# Designing a minibinder against a LysR family substrate-binding protein

A phenylalanine just one residue from the end of the target chain marks the edge of this site, closing a helix lined with hydrophobic side chains. The target is the LysR family transcriptional regulator substrate-binding protein of Sporolactobacillus inulinus, possibly one domain of it, and the binder has 63 residues. All structures and outcomes here are computed, not measured, with each design judged at its predicted interface.

Target sequence: TELPVIIFLSFRYPFLHNYTASTTRGELDCGFVNKLEIKSFQITSLKKDRILCIVSPQSKLYHQKTVSFDQLRKQPFIMPAFGGNHEVKQLLAAHNCKPEIRFELMEENAILAMVRNHLGISILPELVLPDQIAPLKAIPFSEESFRTIGLATRIPPSPAAKCFAEITKELIAEFA

Starting binder: DFFFFLFDTKNYSPEEKKILKHLLKRAKELIKKDGDPTPETAKQVMLFIQFLFRLIIKSRKHQ

Predicted starting complex, target first:
């Protein structure tokens, strides 16, 4: 059972999870989401968050500048389970990719530890990665692979939510 | 002044610190304009600003 999901970004963004629960109960006016439509909210697309392949130095893929989804088929795979596995499963299905799943983990640091110990490769959104993952590499896919991060504002927005949305859009345009 | 407790700036570049300073200035303006009735509202604004900062920094790092 999926939440009516405004999420997903990870345990690193607990306020986004709380926002999802609060907006369902009408307690919050706005928040960041990875969905394009939510009833009673306006969604403004902010950025594409890349989905990246995580490999150790022992991987045959380690020195590639990009990887294809076909190359995952023959690799032991560590499946991320955040958000009920939905986004990762949909991405793999969209590319006709059925990797050999060896482990399924809820937490990104555990996934990174498994990859570091040469137990398989994984895929993770760029936003959830630590600033440093060396000696691991996060390699982009040659195929289009991203999730869209948006700003959800209730309709009609409170004055604070309206102001925050304007500031968010301005800062994204100026600095991102 | 709880704004400063949400950020550990030791590892940020000068450009990242400039961006953070700008974001914090705008957050203070937002709280003042809202006629803020609660500290909880201010904390929620700062958490949203923290996420926005991470989104900006991660986007710039990998472009």
């Amino acid at each position: 059972t999926e939440l009516p999901v405004i999420i997903f970004l990870s345990f690193r963004y607990p306020f986004l999870h709380n926002y999802t629960a609060s907006t369902t109960r009408g307690e919050l006016d706005c928040g960041f989401v990875n969905k394009l439509e939510i009833k009673s909210f306006q969604i403004t697309s902010l950025k594409k968050d890349r989905i990246l392949c995580i490999v150790s130095p022992q991987s045959k893929l380690y020195h590639q500048k990009t990887v294809s989804f076909d190359q995952l088929r023959k690799q032991p795979f560590i499946m991320p389970a955040f958000g009920g596995n939905h986004e990762v499963k949909q991405l793999l299905a969209a590319h006709n990719c059925k990797p050999e799943i060896r482990f399924e983990l809820m937490e990104e640091n555990a996934i990174l530890a498994m990859v570091r110990n040469h137990l398989g490769i994984s895929i993770l959104p760029e936003l959830v990665l630590p600033d440093q993952i060396a000696p691991l590499k996060a390699i982009p896919f040659s195929e289009e692979s991203f999730r869209t991060i948006g700003l959800a504002t209730r309709i009609p927005p409170s004055p604070a939510a309206k102001c925050f949305a304007e500031i968010t859009k301005e800062l994204i345009a100026e600095f991102a | 002044d709880f704004f400063f407790f949400l950020f550990d700036t030791k590892n940020y570049s000068p450009e990242e610190k400039k961006i953070l300073k700008h974001l914090l200035k705008r957050a203070k303006e937002l709280i003042k304009k809202d006629g803020d009735p609660t500290p909880e509202t201010a904390k929620q604004v700062m958490l949203f600003i923290q996420f926005l900062f991470r989104l900006i920094i991660k986007s710039r790092k990998h472009q």

At the start, binder helix 2 lies along the target's C-terminal helix, from Cys163 to Phe175. Binder helix 3 meets the same helix and reaches across to target Phe32, Leu127 and Ile149. Each design is made from, and compared with, the best design so far.

## Leu23Ser

Leu23Ser, in helix 2, leaves predicted binding about the same and is not kept. The leucine rests on target Leu171, which serine only grazes. The pose shifts and binder Ile56 reaches target Ala176, possibly offsetting the loss.

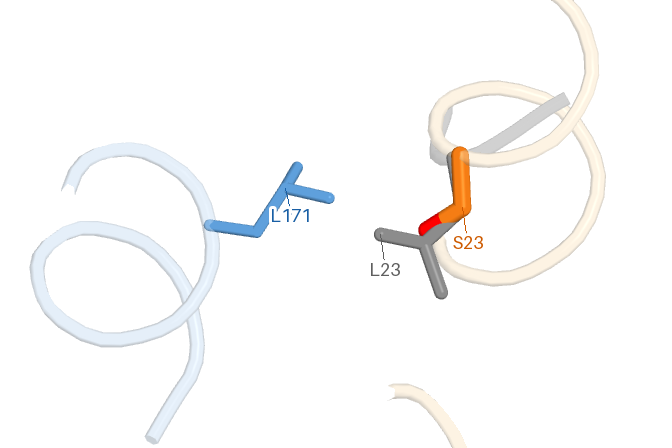
Leu23Ser near target Leu171, with the old side chain gray, the new one orange and target residues blue. Dashes in these pictures mark polar contacts in a single prediction; some don't hold up in repeat predictions, and the text doesn't count them.

## Gln44Asp/Leu52Arg

With Gln44Asp/Leu52Arg, both in helix 3, the design is a poorer predicted binder and is dropped. Gln44 has no lasting contact, whereas Leu52 nestles against target Thr168, Leu171 and Ile172. The variant cannot be placed reliably. A charge in that largely nonpolar patch is the likely cause, though neither mutation is tested alone.

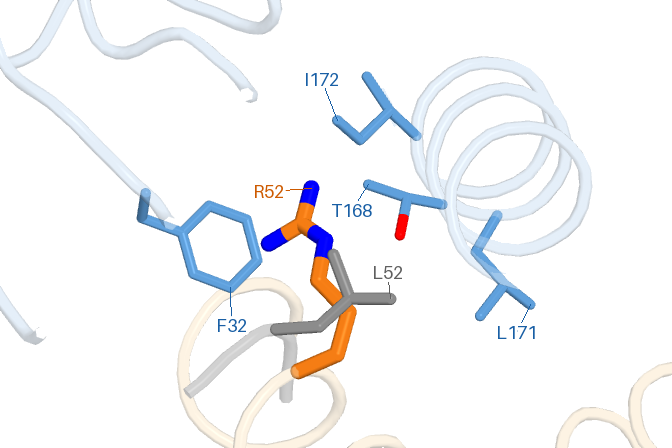
Leu52Arg with target Phe32, Thr168, Leu171 and Ile172.

## His22Tyr

His22Tyr, in helix 2, gives neither a better nor a poorer predicted binder. Histidine lies against target Phe175, and the larger ring adds Leu171. The pose shifts, bringing binder Arg54 onto target Phe11, but the extra contacts yield no clear gain and histidine stays.

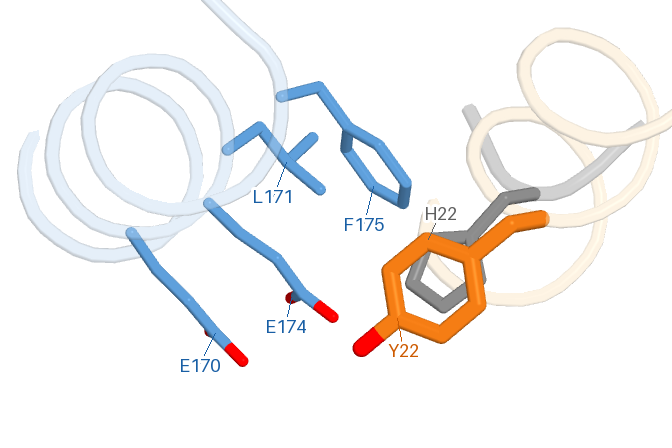
His22Tyr with target Glu170, Leu171, Glu174 and Phe175.

## Leu30Glu/Leu55Asp

A poorer predicted binder results from Leu30Glu/Leu55Asp, and both are discarded. Leu30 in helix 2 covers target Cys163 and Phe164, while Leu55 in helix 3 touches target Leu46, Lys47, Ile149 and Ile172. With acids in their place, no dependable pose emerges. Carboxylates are costly to take out of water, so either could be responsible.

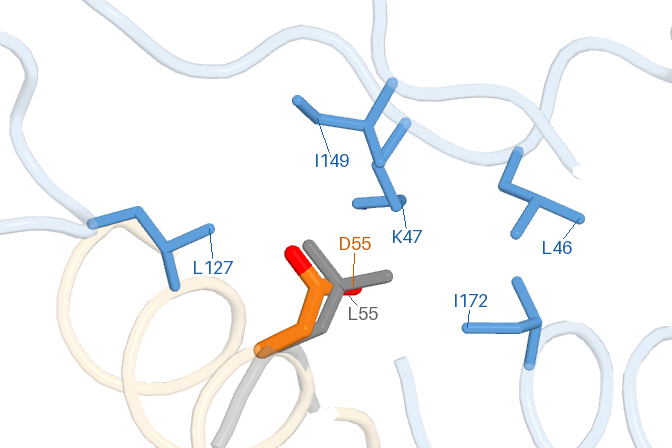
Leu55Asp, laid onto the earlier design's pose, with target Leu46, Lys47, Leu127, Ile149 and Ile172.

## Leu47His

Predicted binding holds level with Leu47His, in helix 3, and the leucine stays. Its contact with target Phe15 goes, and histidine finds no regular partner. Binder Gln63 gains a hydrogen bond to the backbone of target Ala176. The Phe15 contact appears dispensable.

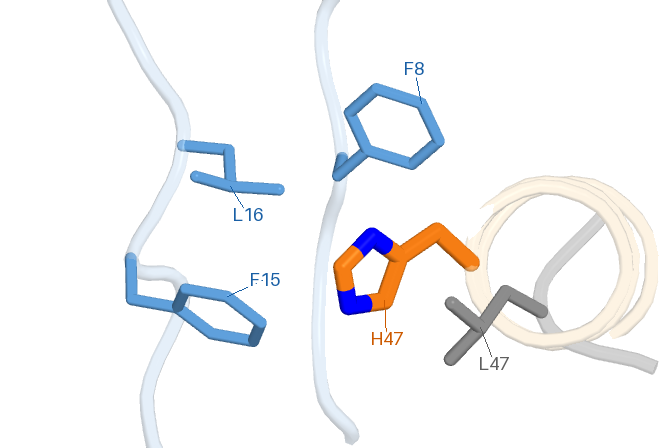
Leu47His with target Phe8, Phe15 and Leu16.

## Arg54Gln

Arg54Gln, in helix 3, makes an equivalent predicted binder and is not adopted. Arginine leans on and hydrogen-bonds to target Tyr13, whereas the shorter glutamine only brushes target Leu127 and Asp131. In the shifted pose, binder Lys58 and Gln63 bond to the backbones of target Leu127 and Ala176 respectively, which may compensate.

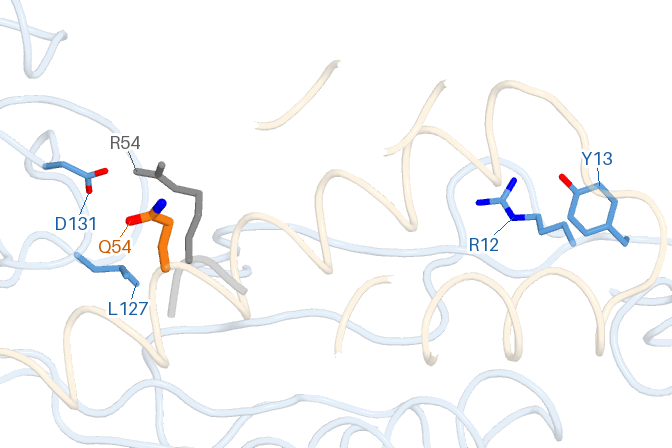
Arg54Gln with target Arg12, Tyr13, Leu127 and Asp131.

## Leu30Phe/Leu47Met/Lys61His

Leu30Phe/Leu47Met/Lys61His has little effect on predicted binding, so the starting design stands. In helix 2, Phe30 covers target Cys163 and Phe164 as leucine does. In helix 3, Met47 loses target Phe15, and His61 skims target Glu126 where lysine has no stable contact. Binder His62 stops packing against Glu126.

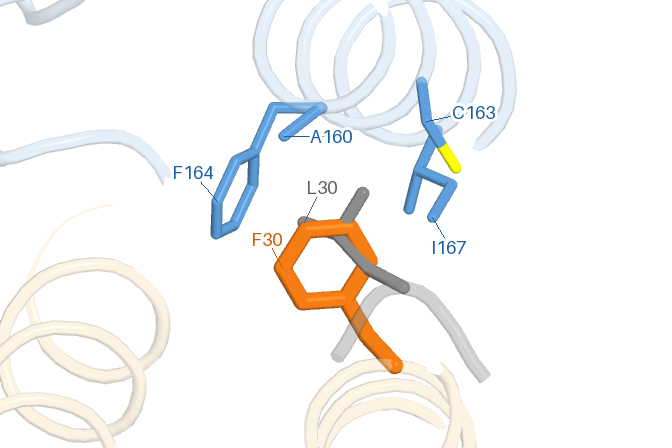
Leu30Phe with target Ala160, Cys163, Phe164 and Ile167.

## Lys58Val

Lys58Val, in helix 3, is a better predicted binder and becomes the best design so far. Lysine rests on target Leu127, while valine touches both Leu127 and Glu126. The pose shifts: binder Arg54 bonds to the backbone of target Glu126, and binder Leu55 leaves target Ile149. A compact nonpolar side chain may let the helix settle more snugly here.

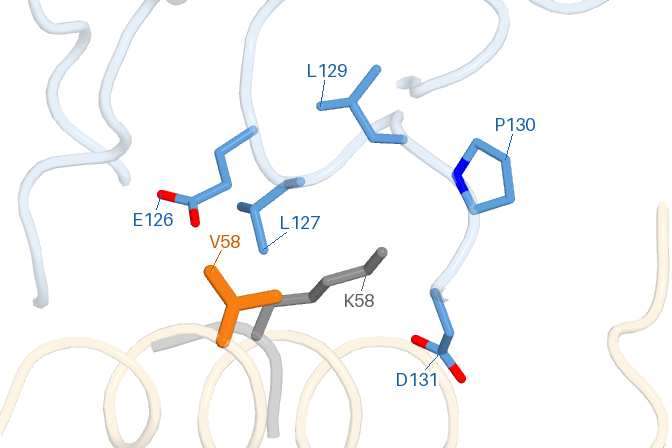
Lys58Val with target Glu126, Leu127, Leu129, Pro130 and Asp131.

## Phe5Ser/Asp34Ser

Phe5Ser/Asp34Ser yields a better predicted binder, and both mutations carry forward. Neither position 5 in helix 1 nor position 34 in helix 2 touches the target consistently, before or after. The pose moves, but the contacts do not explain the gain.

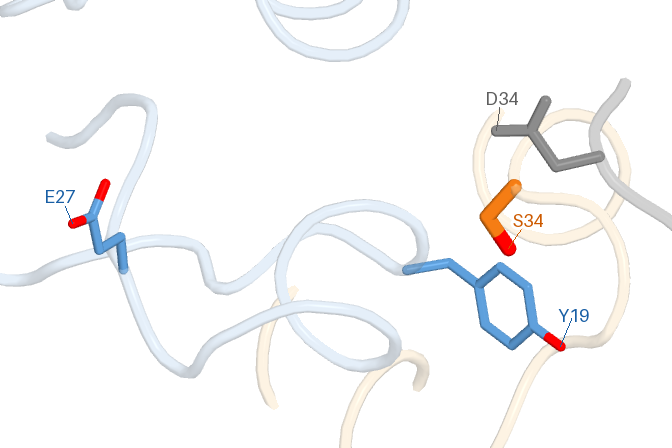
Asp34Ser with target Tyr19 and Glu27.

## Lys33Val

With Lys33Val, in helix 2, the design is a better predicted binder, and valine is kept. Lysine hardly reaches target Cys163, but valine sits against Cys163 and Ala160, plausibly a better match for these small nonpolar residues. Binder Phe48 also gains target Leu151, while binder Leu55 loses target Leu127.

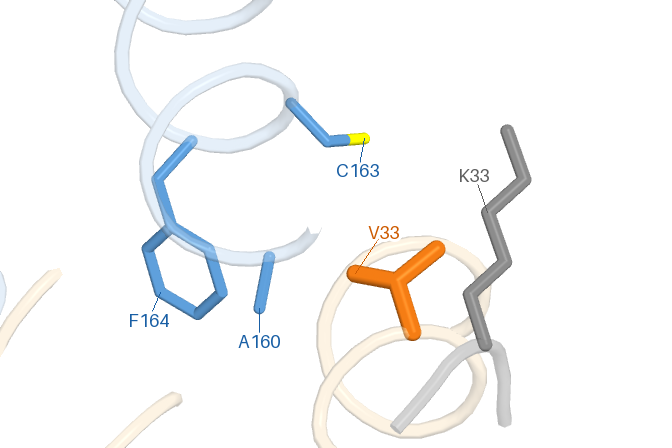
Lys33Val with target Ala160, Cys163 and Phe164.

## Ser5Gln/Leu30Val/Ile49Phe

Ser5Gln/Leu30Val/Ile49Phe makes a better predicted binder and becomes the best design so far. Position 5 stays off the interface. Val30 keeps target Cys163 and Phe164 but gives up Ile167. In helix 3, Phe49 reaches target Phe164 and Ile167, where isoleucine now has no persistent contact. Binder Val33 adds target Pro159, though a few contacts elsewhere lapse.

The smaller residue at 30 may make room for the ring at 49, but their contributions cannot be separated.

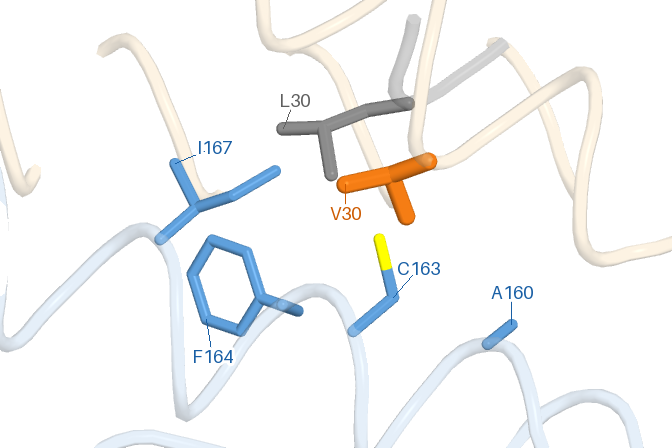
Leu30Val with target Ala160, Cys163, Phe164 and Ile167.

## Arg26Tyr/Phe51Asn/His62Met

Arg26Tyr/Phe51Asn/His62Met is a far poorer predicted binder and is set aside. In helix 2, Tyr26 keeps target Ile167 and adds Leu171, but forfeits arginine's salt bridge to Glu170. In helix 3, Phe51 lies among target Leu9, Phe32, Leu127 and Ile149. Asparagine still touches Phe32 but loses Leu127 and Ile149, turning to Phe11 and bonding to the Leu9 and Phe11 backbone. Further along, Met62 trades a hydrogen bond to target Glu126 for contact with Arg50.

The pose shifts too. A small amide probably fills the hydrophobic pocket badly, although the lost polar links may share the blame.

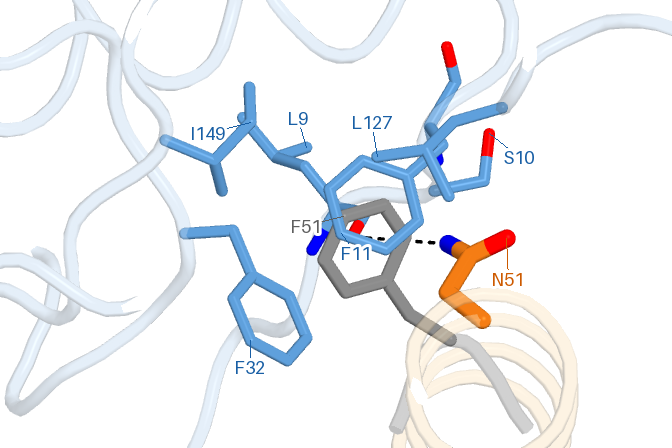
Phe51Asn with target Leu9, Ser10, Phe11, Phe32, Leu127 and Ile149.

## Phe48Ala/Ser59Thr

A better predicted binder comes from Phe48Ala/Ser59Thr, both in helix 3, and the pair is retained. Phe48 touches target Phe8, Cys30, Gly31, Phe32 and Phe164, while alanine meets just Leu9 and Phe164. Thr59 keeps serine's contact with target Ala176 and adds a hydrogen bond to Lys47.

Binder Ser34 and Thr41 now meet target Phe11, and binder Arg26 regains target Leu171. Removing the ring may let the target's Leu9 to Phe11 stretch close against the binder, but the threonine could also account for the gain.

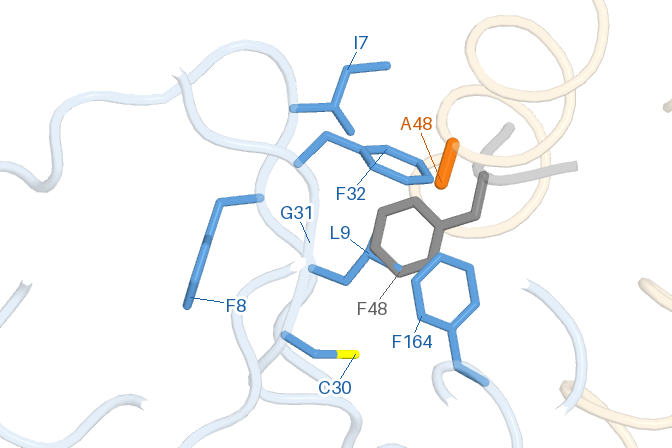
Phe48Ala with target Ile7, Phe8, Leu9, Cys30, Gly31, Phe32 and Phe164.

## Phe51Ile

Phe51Ile is a poorer predicted binder, so phenylalanine stays. Here the ring spans target Ile6, Ile7, Phe32, Leu127 and Ile149, whereas isoleucine reaches only Phe8 and Phe32. Binder Ser34 also loses target Phe11, among other rearrangements. Hydrophobicity alone seems insufficient, and the pocket probably needs the ring's length and breadth.

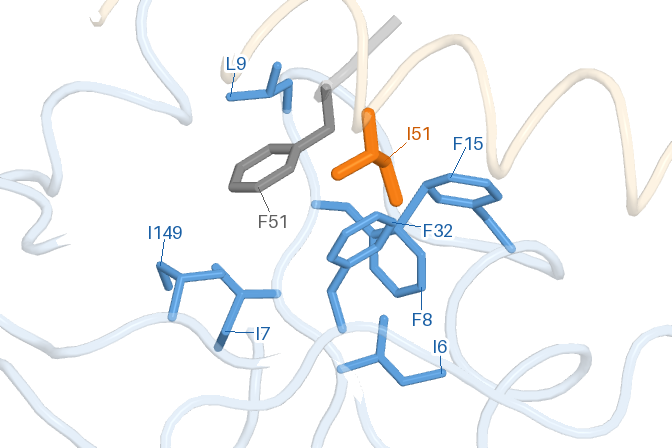
Phe51Ile with target Ile6, Ile7, Phe8, Leu9, Phe15, Phe32 and Ile149.

## Val33Tyr/Phe51Ile

Val33Tyr/Phe51Ile gives a poorer predicted binder and is not kept. Tyr33 covers target Pro159, Ala160 and Cys163 just as valine does. Ile51 again touches only target Phe8 and Phe32, and binder Ser34 and Thr41 lose target Phe11. Since Phe51Ile is unfavorable alone, it probably explains the result, and tyrosine does not rescue it.

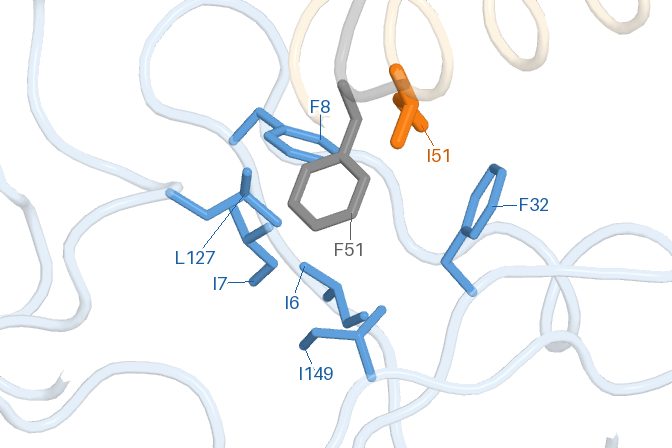
Phe51Ile with target Ile6, Ile7, Phe8, Phe32, Leu127 and Ile149.

## His62Asn

His62Asn, at the end of helix 3, is a comparable predicted binder, and histidine remains. Asparagine preserves the hydrogen bond to target Glu126 and adds one to Arg50. Binder Lys61 loses its salt bridge to target Asp131, so the changes may cancel.

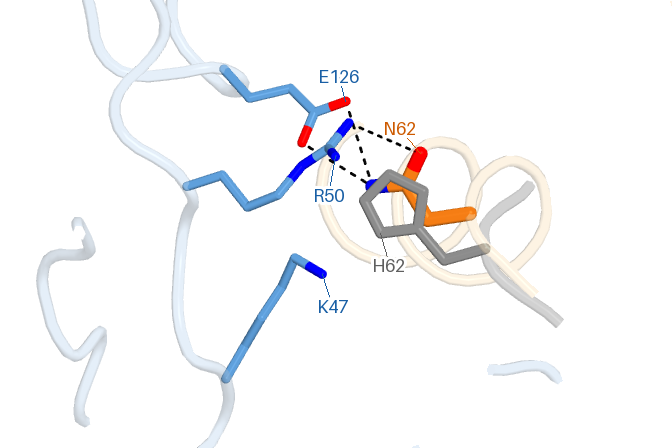
His62Asn with target Lys47, Arg50 and Glu126.

## Arg54Lys

Predicted binding is essentially unchanged by Arg54Lys, which is not carried forward. Arginine now rests on target Leu127, bonds to the backbone of Glu126, Leu127 and Leu129, and pairs with Asp131. Lysine keeps only the Leu129 bond and the salt bridge, and binder Lys61 loses Asp131. Arginine's wider network appears to add little.

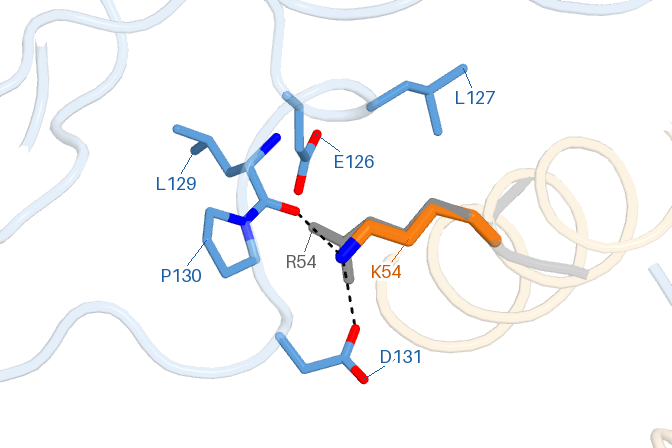
Arg54Lys with target Glu126, Leu127, Leu129, Pro130 and Asp131.

## Leu55Ile/His62Asn

Leu55Ile/His62Asn is about as good a predicted binder as the best design so far, and is not adopted. Leu55 touches target Lys47, Leu127 and Ile172, while isoleucine retains only Leu127. Asn62 maintains the bond to target Glu126, and binder Tyr12 gains target Asp131. Position 55 seems to tolerate a different nonpolar shape.

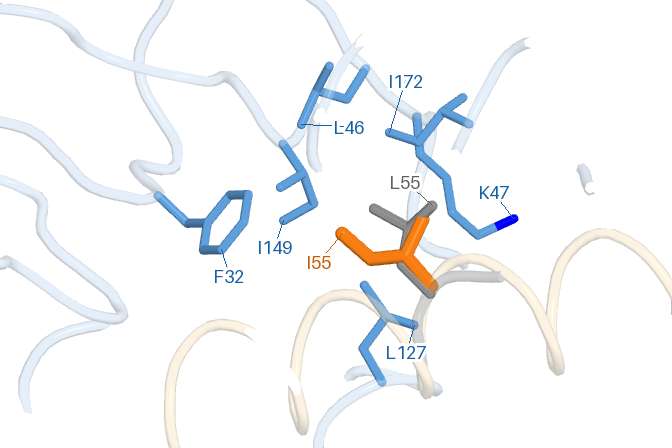
Leu55Ile with target Phe32, Leu46, Lys47, Leu127, Ile149 and Ile172.

## His22Val/Arg54Lys

His22Val/Arg54Lys produces a similar predicted binder, and neither mutation is kept. Valine meets target Phe175 as histidine does, suggesting that a ring is unnecessary. Lys54 touches target Leu127 and holds the Leu129 bond and Asp131 salt bridge, but lacks arginine's other backbone bonds. Binder Lys61 again loses Asp131.

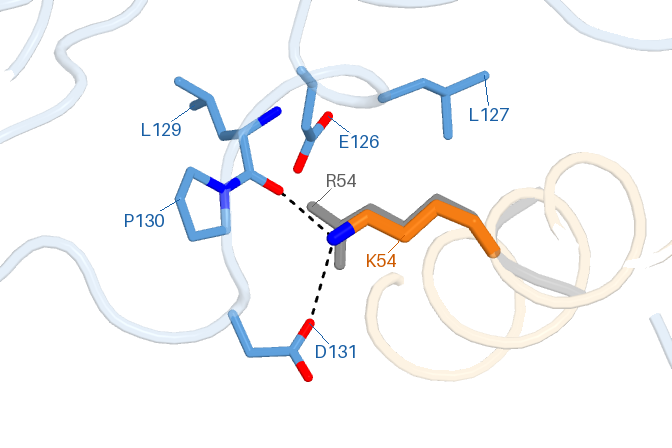
Arg54Lys with target Glu126, Leu127, Leu129, Pro130 and Asp131.

## The resulting binder

The best design overall carries Phe5Gln/Leu30Val/Lys33Val/Asp34Ser/Phe48Ala/Ile49Phe/Lys58Val/Ser59Thr. It is a far better predicted binder than the starting design, and its interface is modelled with confidence.

Final binder: DFFFQLFDTKNYSPEEKKILKHLLKRAKEVIKVSGDPTPETAKQVMLAFQFLFRLIIVTRKHQ

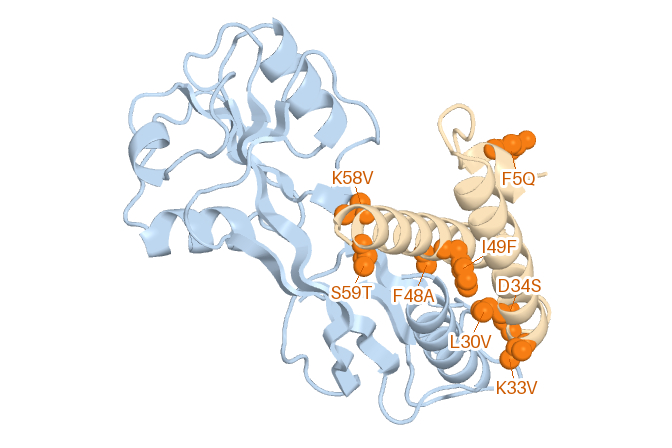
The whole final complex, with the target pale blue, the binder pale orange and side chains that differ from the start as orange spheres.

## What this target wants

The predictions favor a hydrophobic center, with binder Phe51 in the pocket around target Phe32, Leu127 and Ile149, and binder Leu52 and Leu55 against target Ile172 and its neighbors. Compact nonpolar residues suit the flanks: Val33 on target Pro159, Ala160 and Cys163, and Val58 on target Glu126 and Leu127. Binder Val30 with Phe49, and Ala48 with Thr59, are also favored, though only tested in combination.

The rim is more forgiving. Binder position 22 accepts histidine, tyrosine or valine against target Phe175, position 54 takes arginine or lysine beside target Asp131, and position 62 takes histidine or asparagine at target Glu126. Extra contacts at the rim do not reliably improve predicted binding.

The models argue against shrinking Phe51 and, on the evidence of paired mutations, against placing charges on the hydrophobic face at binder positions 30, 52 and 55.